The binder covers a surface of a thioesterase domain-containing protein from Leotiomycetes that takes in a proline-rich N-terminal stretch, a short strand with the loop that follows it, and the end of a helix running into a polar loop. The binder itself is a 68-residue miniprotein with four strands and a helix.

Target sequence: MPASQPPDDLVHFRAIPWCAELLSSPEYVLTSTFSRHPKPRNEDSLFAHTLNSAHTIPHIQSLYRRPTPPETFVSELLTLVTLSTGLNGGPDALHGGIIATLMDDVKGLLLTVNTTDAGEPLSASAVTARMEVRFERRVPTPGTYVVGARCTRREGRKIWLEGWIMDGEGRRCASSESLWVFVKARL

Starting binder: SKERVLDVFIFPFPNGSYIVYVIVEFQGEKYYYVQVFDKNDNMRNEFLIDDEKDALDRLRLLLRRFSR

Modelled complex:
Amino acid sequence: MPASQPPDDLVHFRAIPWCAELLSSPEYVLTSTFSRHPKPRNEDSLFAHTLNSAHTIPHIQSLYRRPTPPETFVSELLTLVTLSTGLNGGPDALHGGIIATLMDDVKGLLLTVNTTDAGEPLSASAVTARMEVRFERRVPTPGTYVVGARCTRREGRKIWLEGWIMDGEGRRCASSESLWVFVKARL
Amino acid sequence: SKERVLDVFIFPFPNGSYIVYVIVEFQGEKYYYVQVFDKNDNMRNEFLIDDEKDALDRLRLLLRRFSR
């Protein structure tokens, strides 16, 4: 019964006042950052291995907005990240490709916390078809940020997601819009 | 610095998949894992939850899905 993510990243973020405030909010429910879990065939190796170190992303913690009953679909997920200088593009700043990667990961996690009628994560049958990214403010490193994703529309086999990165002062550093498409499973 | 397992519940299904519900203590606080495994013991999903009602709500949702 291996846990994929023990709660010791919570200790890190609870020591940061704006993160502690978010983590204590009754509007959100803690969840695992499942992309940190090593998987067969190197699935998720980017977040589980490559970006999982003291010099890349040393700390990560996800939480989702509590759905209002009778709704069970989770429409928003947030991930707290501490980012280190191994992720730099320009001097003292997060690489633009990593900005895009972080928002894509959180969109995938949002789909992961939602399950199909067969109990599978929704992300298991979906791929990113299109992604647009706006780079709105430098993301200095090292630093701690919140990366969010929200489902704005669901229609047939299509899900529209927006993403953002915000700093501890509530300033938006990046935004993104994506279309994800469910692919049919082969029997 | 390590979590201590307080309890474990396993909910198997005829297709070989199963759900594991784990109650742990970490630094004096309880946490709840709801884990979904396939027939090959691969973890397909996991929820780390810090509130028992939320954990049971997630567990009940998953149990209903696997019962279909």

The structures and binding effects described here all come from computation, and none has been measured. Each variant is built on the current lead, the best design so far, and compared with it. Edited residues belong to the binder, and the residues they touch belong to the target.

## Position 42

The first variant has isoleucine in place of Asn42, a loop residue that only grazes the target's Pro40. Predicted affinity increases greatly, and this becomes the current lead. Ile42 packs against Pro40, probably because a hydrocarbon side chain suits the proline ring better than an amide does. Elsewhere, the binder's Arg58 gains a hydrogen bond to Tyr64, while its Phe26 loses contact with Val11.

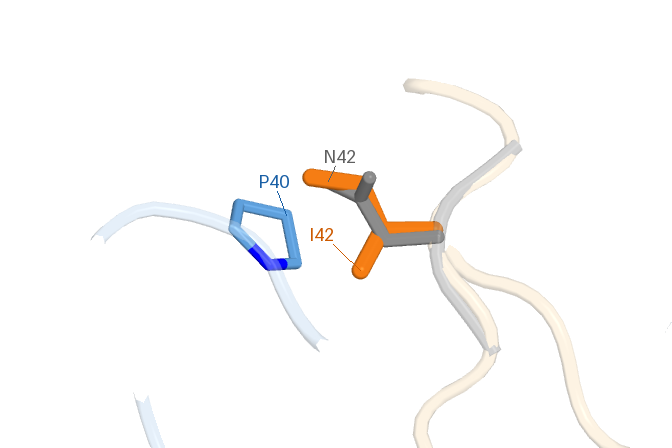
Isoleucine in place of Asn42 beside the target's Pro40, with the old side chain gray, the new one orange and target residues blue. Throughout, dashed lines are the polar contacts of just the one model drawn; the text goes by what most predictions agree on, which may be fewer bonds.

## Positions 45 and 48

Two edits fall in the fourth strand: phenylalanine in place of Asn45 and aspartate in place of Leu48. Asn45 hydrogen-bonds to the backbone of Thr112, while Leu48 packs on Pro7 and Ser32 and bonds through its backbone to Thr31 and Ser32. The modelled interface deteriorates sharply, with no reliable placement of the binder, and both edits are dropped. Either the lost hydrogen bond or a charge in a nonpolar contact could be responsible.

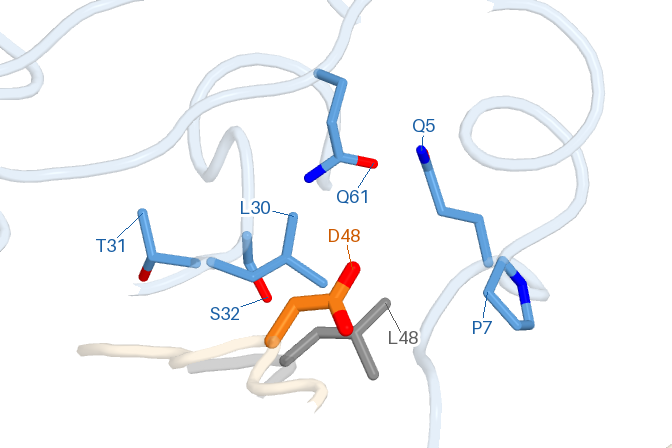
Aspartate in place of Leu48, laid onto the earlier pose near the target's Pro7, Thr31 and Ser32.

## Positions 42, 45 and 65

This variant has methionine in place of Ile42, tryptophan in place of Asn45 and tyrosine in place of Arg65. Ile42 rests on Pro40, Asn45 bonds to Thr112, and the helix residue Arg65 bonds to Thr115 and Thr116 and lies against Asp117. It is expected to be a much weaker binder and is set aside. Its position on the target is uncertain. Both variants with an aromatic residue at 45 fare badly, which suggests limited room there, although neither isolates that edit.

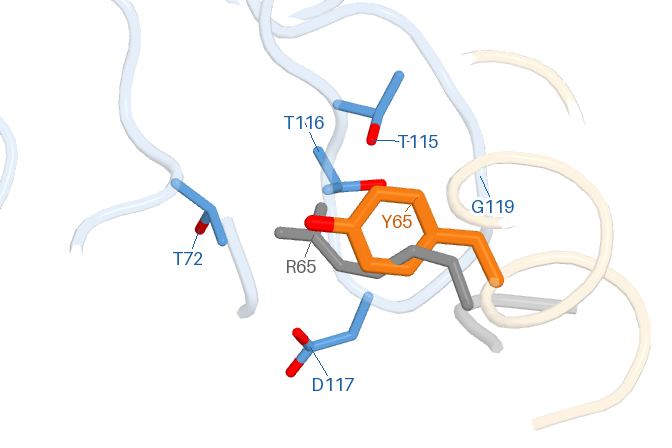
Tyrosine in place of Arg65, with the target's Thr115, Thr116 and Asp117.

## Position 44

Asparagine goes in place of Arg44, a fourth-strand residue that forms a salt bridge with Glu120. Predicted affinity is essentially unchanged, so the current lead keeps arginine. Asn44 merely brushes Phe34 and Pro121. The salt bridge seems to contribute little, as is common for ion pairs that compete with water.

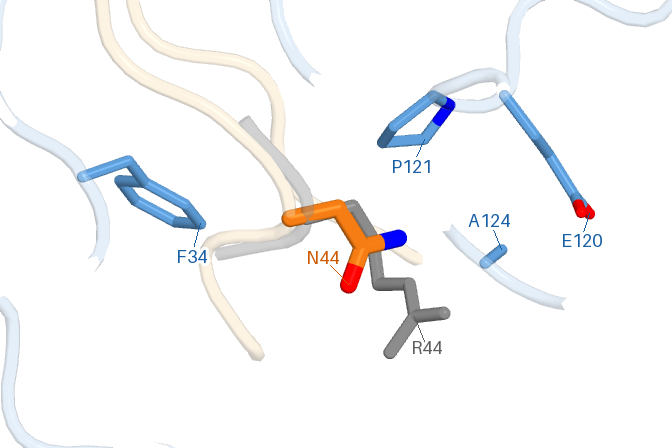
Asparagine in place of Arg44, near the target's Phe34, Glu120 and Pro121.

## Position 48

The edit is methionine in place of Leu48, which lies against Pro7 and Ser32 and pairs its backbone with the target's. The modelled interface improves, and the edit is carried forward. Met48 has the same partners, so the contacts do not explain the gain. Its flexible, unbranched chain may simply fit the space better.

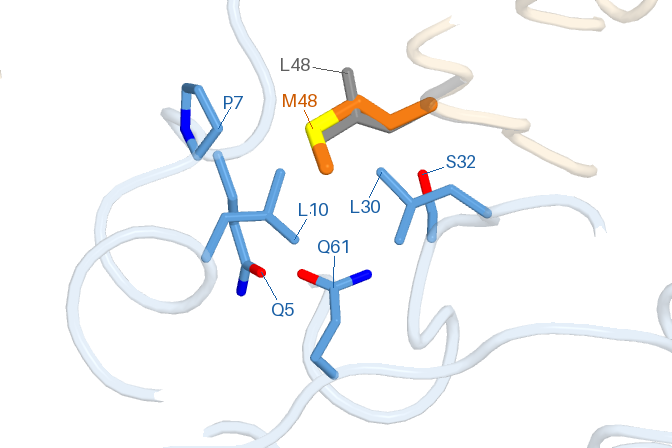
Methionine in place of Leu48, with the target's Pro7, Leu30 and Ser32.

## Positions 37 and 43

Here glutamate stands in place of Phe37, a third-strand residue packed on Pro2, and valine in place of Met43, a loop residue packed on Phe34 and His37. Predicted affinity decreases steeply, and neither edit is kept. No dependable bound arrangement emerges. Glutamate is a poor partner for proline and valine has less reach than methionine, so either could contribute.

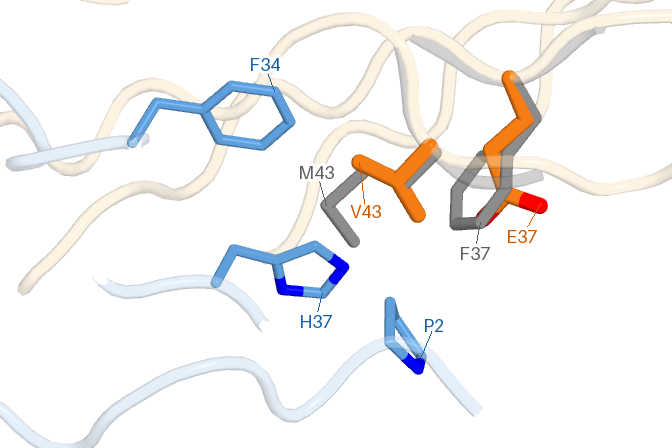
Valine in place of Met43 and glutamate in place of Phe37, laid onto the earlier pose by the target's Pro2, Phe34 and His37.

## Positions 33 and 58

The variant carries threonine in place of Tyr33, in the third strand, and glycine in place of Arg58, in the helix. The original side chains hydrogen-bond to the backbones of Gln5 and Val113, respectively. A far weaker binder is expected, and the current lead stands. The model cannot settle on a complex. Both replacements are probably too short to make those bonds, and glycine may also loosen the helix.

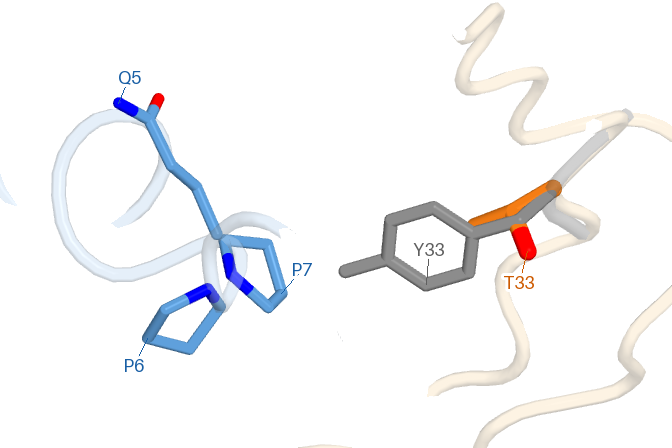
Threonine in place of Tyr33, laid onto the earlier pose beside the target's Gln5, Pro6 and Pro7.

## Positions 4, 51 and 66

Three edits come together: lysine in place of Arg4, glutamine in place of Asp51 and methionine in place of Phe66. Only Phe66, near the end of the helix, touches the target consistently, at Gly119. Predicted affinity increases, and all three enter the current lead. Met66 reaches both Ala118 and Gly119, while Lys4 and Gln51 make no lasting contact. The binder's Arg44 also gains packing on Glu120, and its Arg65 loses the bond to Thr116. Methionine may follow this loop more closely, but the credit cannot be assigned to one edit.

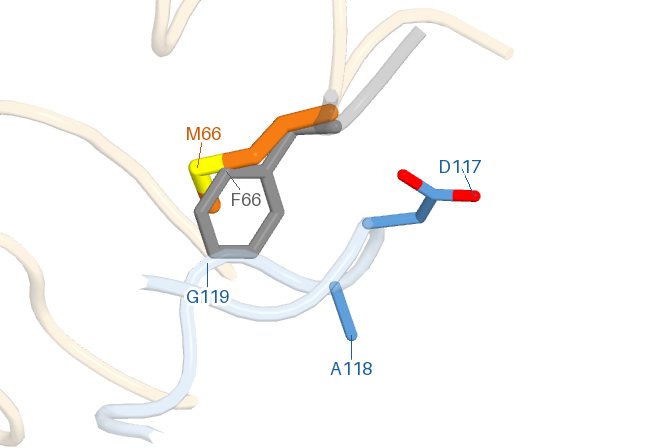
Methionine in place of Phe66, beside the target's Asp117, Ala118 and Gly119.

## Position 43

Glycine in place of Met43 removes the side chain that lies against Phe34 and His37. The modelled interface deteriorates severely, and methionine stays. Gly43 makes no steady contact, and the binder's Glu46 loses its packing on Ser32 and Phe34 and a hydrogen bond to Ser32. New backbone bonds involving Glu46 apparently do not compensate. Met43 likely both covers the aromatic patch and steadies the contacts around it.

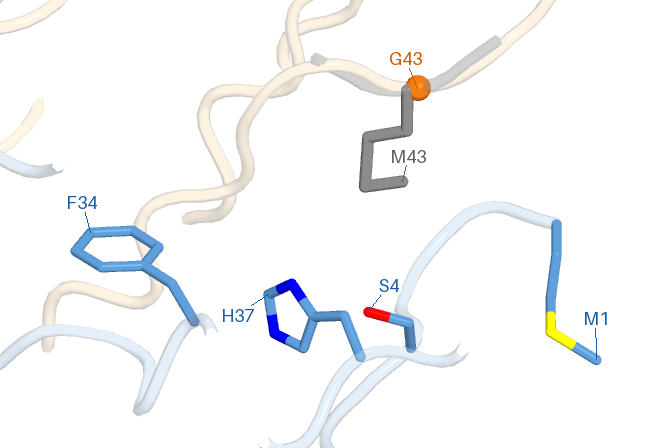
Glycine in place of Met43, near the target's Phe34 and His37.

## Position 44 again

This variant has tyrosine in place of Arg44, which now packs on Glu120 as well as pairing with its charge. It is expected to be a weaker binder and is not kept. Tyr44 bonds to the backbone of Ala118 and packs on Gly119 and Glu120. Since asparagine gives up the salt bridge at no evident cost, the likelier problem is a bulky, rigid ring against this loop.

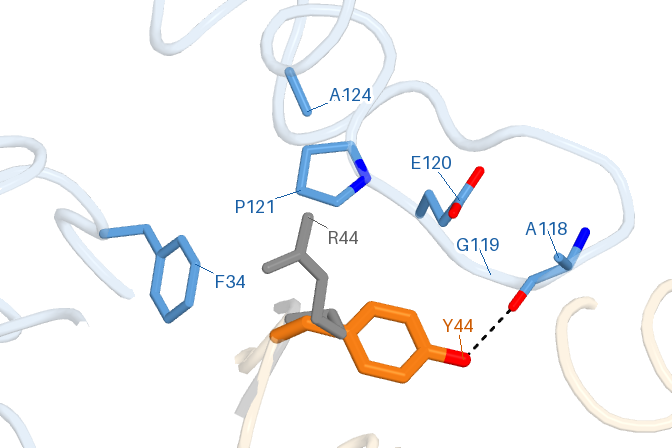
Tyrosine in place of Arg44, with the target's Ala118, Gly119 and Glu120.

## Position 48 again

Leucine returns in place of Met48, which packs on Pro7 and Ser32 and bonds through its backbone to Thr31 and Ser32. Predicted affinity decreases, so methionine remains. The contacts are again the same, but the preference now holds in both directions, which points to side-chain shape.

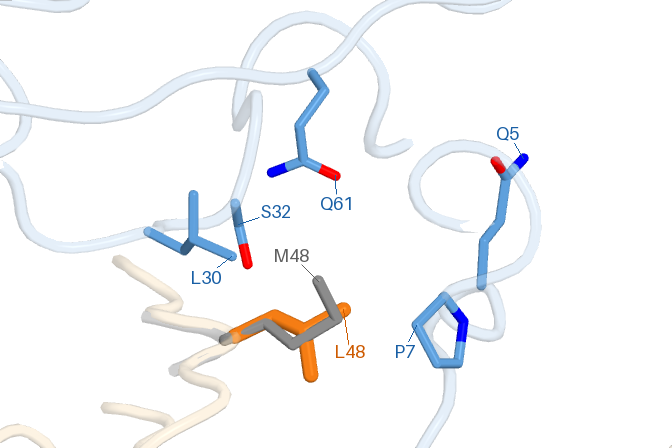
Leucine in place of Met48, with the target's Pro7, Leu30 and Ser32.

## Position 65

The edit is lysine in place of Arg65, which hydrogen-bonds to Thr72 and Thr115 and lies against Asp117. The modelled interface is about as good as before, and the current lead is unaltered. Lys65 retains the bond to the Thr115 backbone and the packing on Asp117, but not the bonds to the threonine side chains. A long, positive residue appears sufficient here.

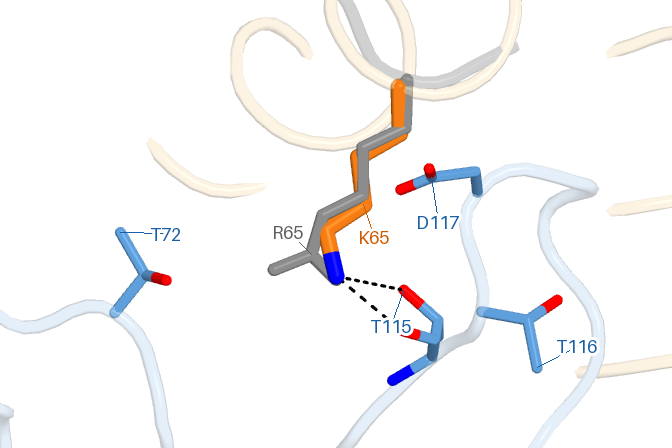
Lysine in place of Arg65, among the target's Thr72, Thr115 and Asp117.

## Positions 26 and 50

The variant combines methionine in place of Phe26 with glutamate in place of Asp50. Phe26, in the second strand, packs on Pro7, Asp8 and Val11, and the loop residue Asp50 pairs with Arg14 and touches Leu30. Predicted affinity decreases markedly, and both edits are discarded. Glu50 keeps the same partners, whereas Met26 shifts to Pro6 and Pro7. The binder's Glu3 also loses Pro7, and its Arg58 loses Tyr64. Removing the ring is the more plausible cause, though it is not tested alone.

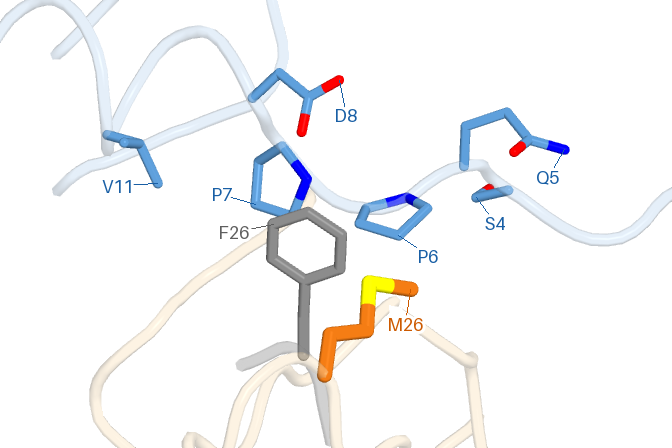
Methionine in place of Phe26, near the target's Pro6, Pro7, Asp8 and Val11.

## Positions 31 and 38

Phenylalanine goes in place of Tyr31 and asparagine in place of Asp38. Tyr31, in the third strand, packs on Pro7 and Leu10 and hydrogen-bonds to Arg14; Asp38 has no regular partner. The variant is expected to be a stronger binder and becomes the current lead. Phe31 keeps the packing, Asn38 makes no steady contact, and the binder's Glu29 gains a salt bridge with Arg14. Losing the hydroxyl may free Arg14 for a charged partner, although the edit at 38 could also matter.

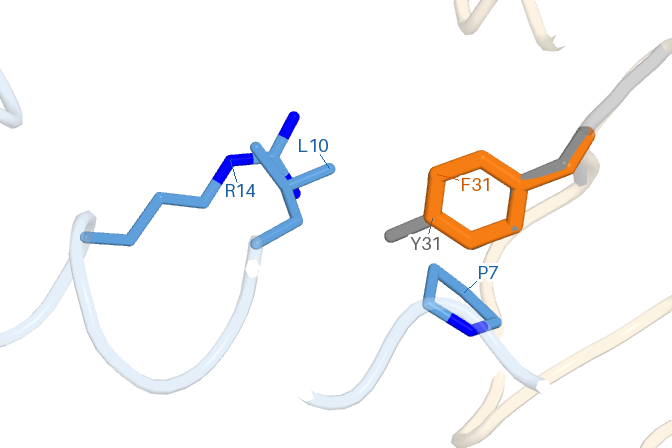
Phenylalanine in place of Tyr31, with the target's Pro7, Leu10 and Arg14.

## Positions 26 and 58

This variant has glutamate in place of Phe26, which rests on Pro7 and Asp8, and phenylalanine in place of Arg58, which bonds to Tyr64 and the Val113 backbone. The modelled interface deteriorates greatly, and the current lead is retained. The binder finds no convincing position. Glutamate may be repelled by Asp8, and phenylalanine cannot donate arginine's hydrogen bonds.

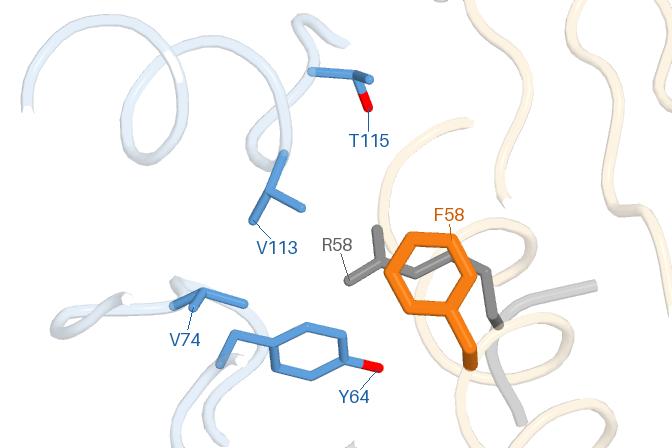
Phenylalanine in place of Arg58, near the target's Tyr64, Val74 and Val113.

## Positions 27 and 47

The edits are alanine in place of Gln27, a loop residue in slight contact with Val11, and methionine in place of Phe47, which packs on Val113 from the fourth strand. A much weaker binder is expected, and neither edit is adopted. Ala27 has no steady contact, and Met47 still touches Val113. These small changes hardly explain so large a loss, though the ring may fill its space better or support the binder's fold.

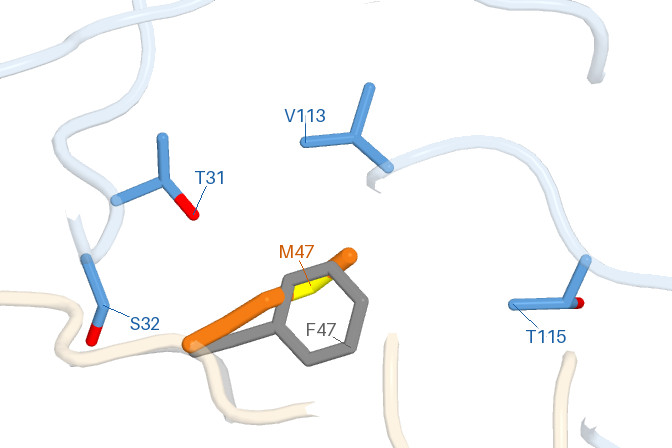
Methionine in place of Phe47, with the target's Thr31, Ser32 and Val113.

## What the target favors

The best design is the lead that acquired Phe31 and Asn38, and it also carries Lys4, Ile42, Met48, Gln51 and Met66. Its interface is modelled with confidence, and it is expected to be a far stronger binder than the starting design.

Final binder: SKEKVLDVFIFPFPNGSYIVYVIVEFQGEKFYYVQVFNKNDIMRNEFMIDQEKDALDRLRLLLRRMSR

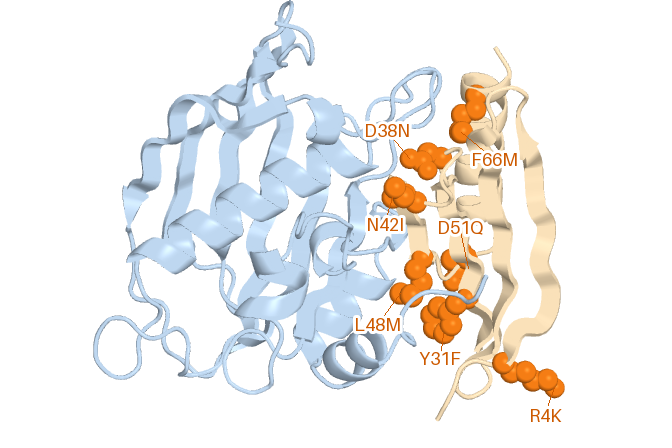
The final complex, with the target pale blue, the binder pale orange and side chains that differ from the start as orange spheres.

The predictions favor a binder whose fourth strand pairs with the backbone at the target's Thr31 and Ser32, with nonpolar side chains fitted around it. Single edits give the firmest evidence: isoleucine at 42 against Pro40, methionine at 43 against Phe34 and His37, and methionine rather than leucine at 48 against Pro7 and Ser32.

Combined edits suggest, less securely, phenylalanine at 26 and 31 over the target's Pro7 region, phenylalanine at 47 on Val113, and methionine at 66 along Ala118 and Gly119. They also support keeping the binder's Tyr33, Asn45 and Arg58 as hydrogen-bond partners for the target's backbone. In the best model, acidic residues at 29 and 50 meet the target's Arg14. There is more latitude at 44, which accepts arginine or asparagine, and at 65, which accepts arginine or lysine.

The predictions disfavor removing the side chain at 43 or placing tyrosine at 44. Aromatic residues at 45 and acidic residues at the packing positions 26, 37 and 48 also look best avoided, although each appears only alongside other edits.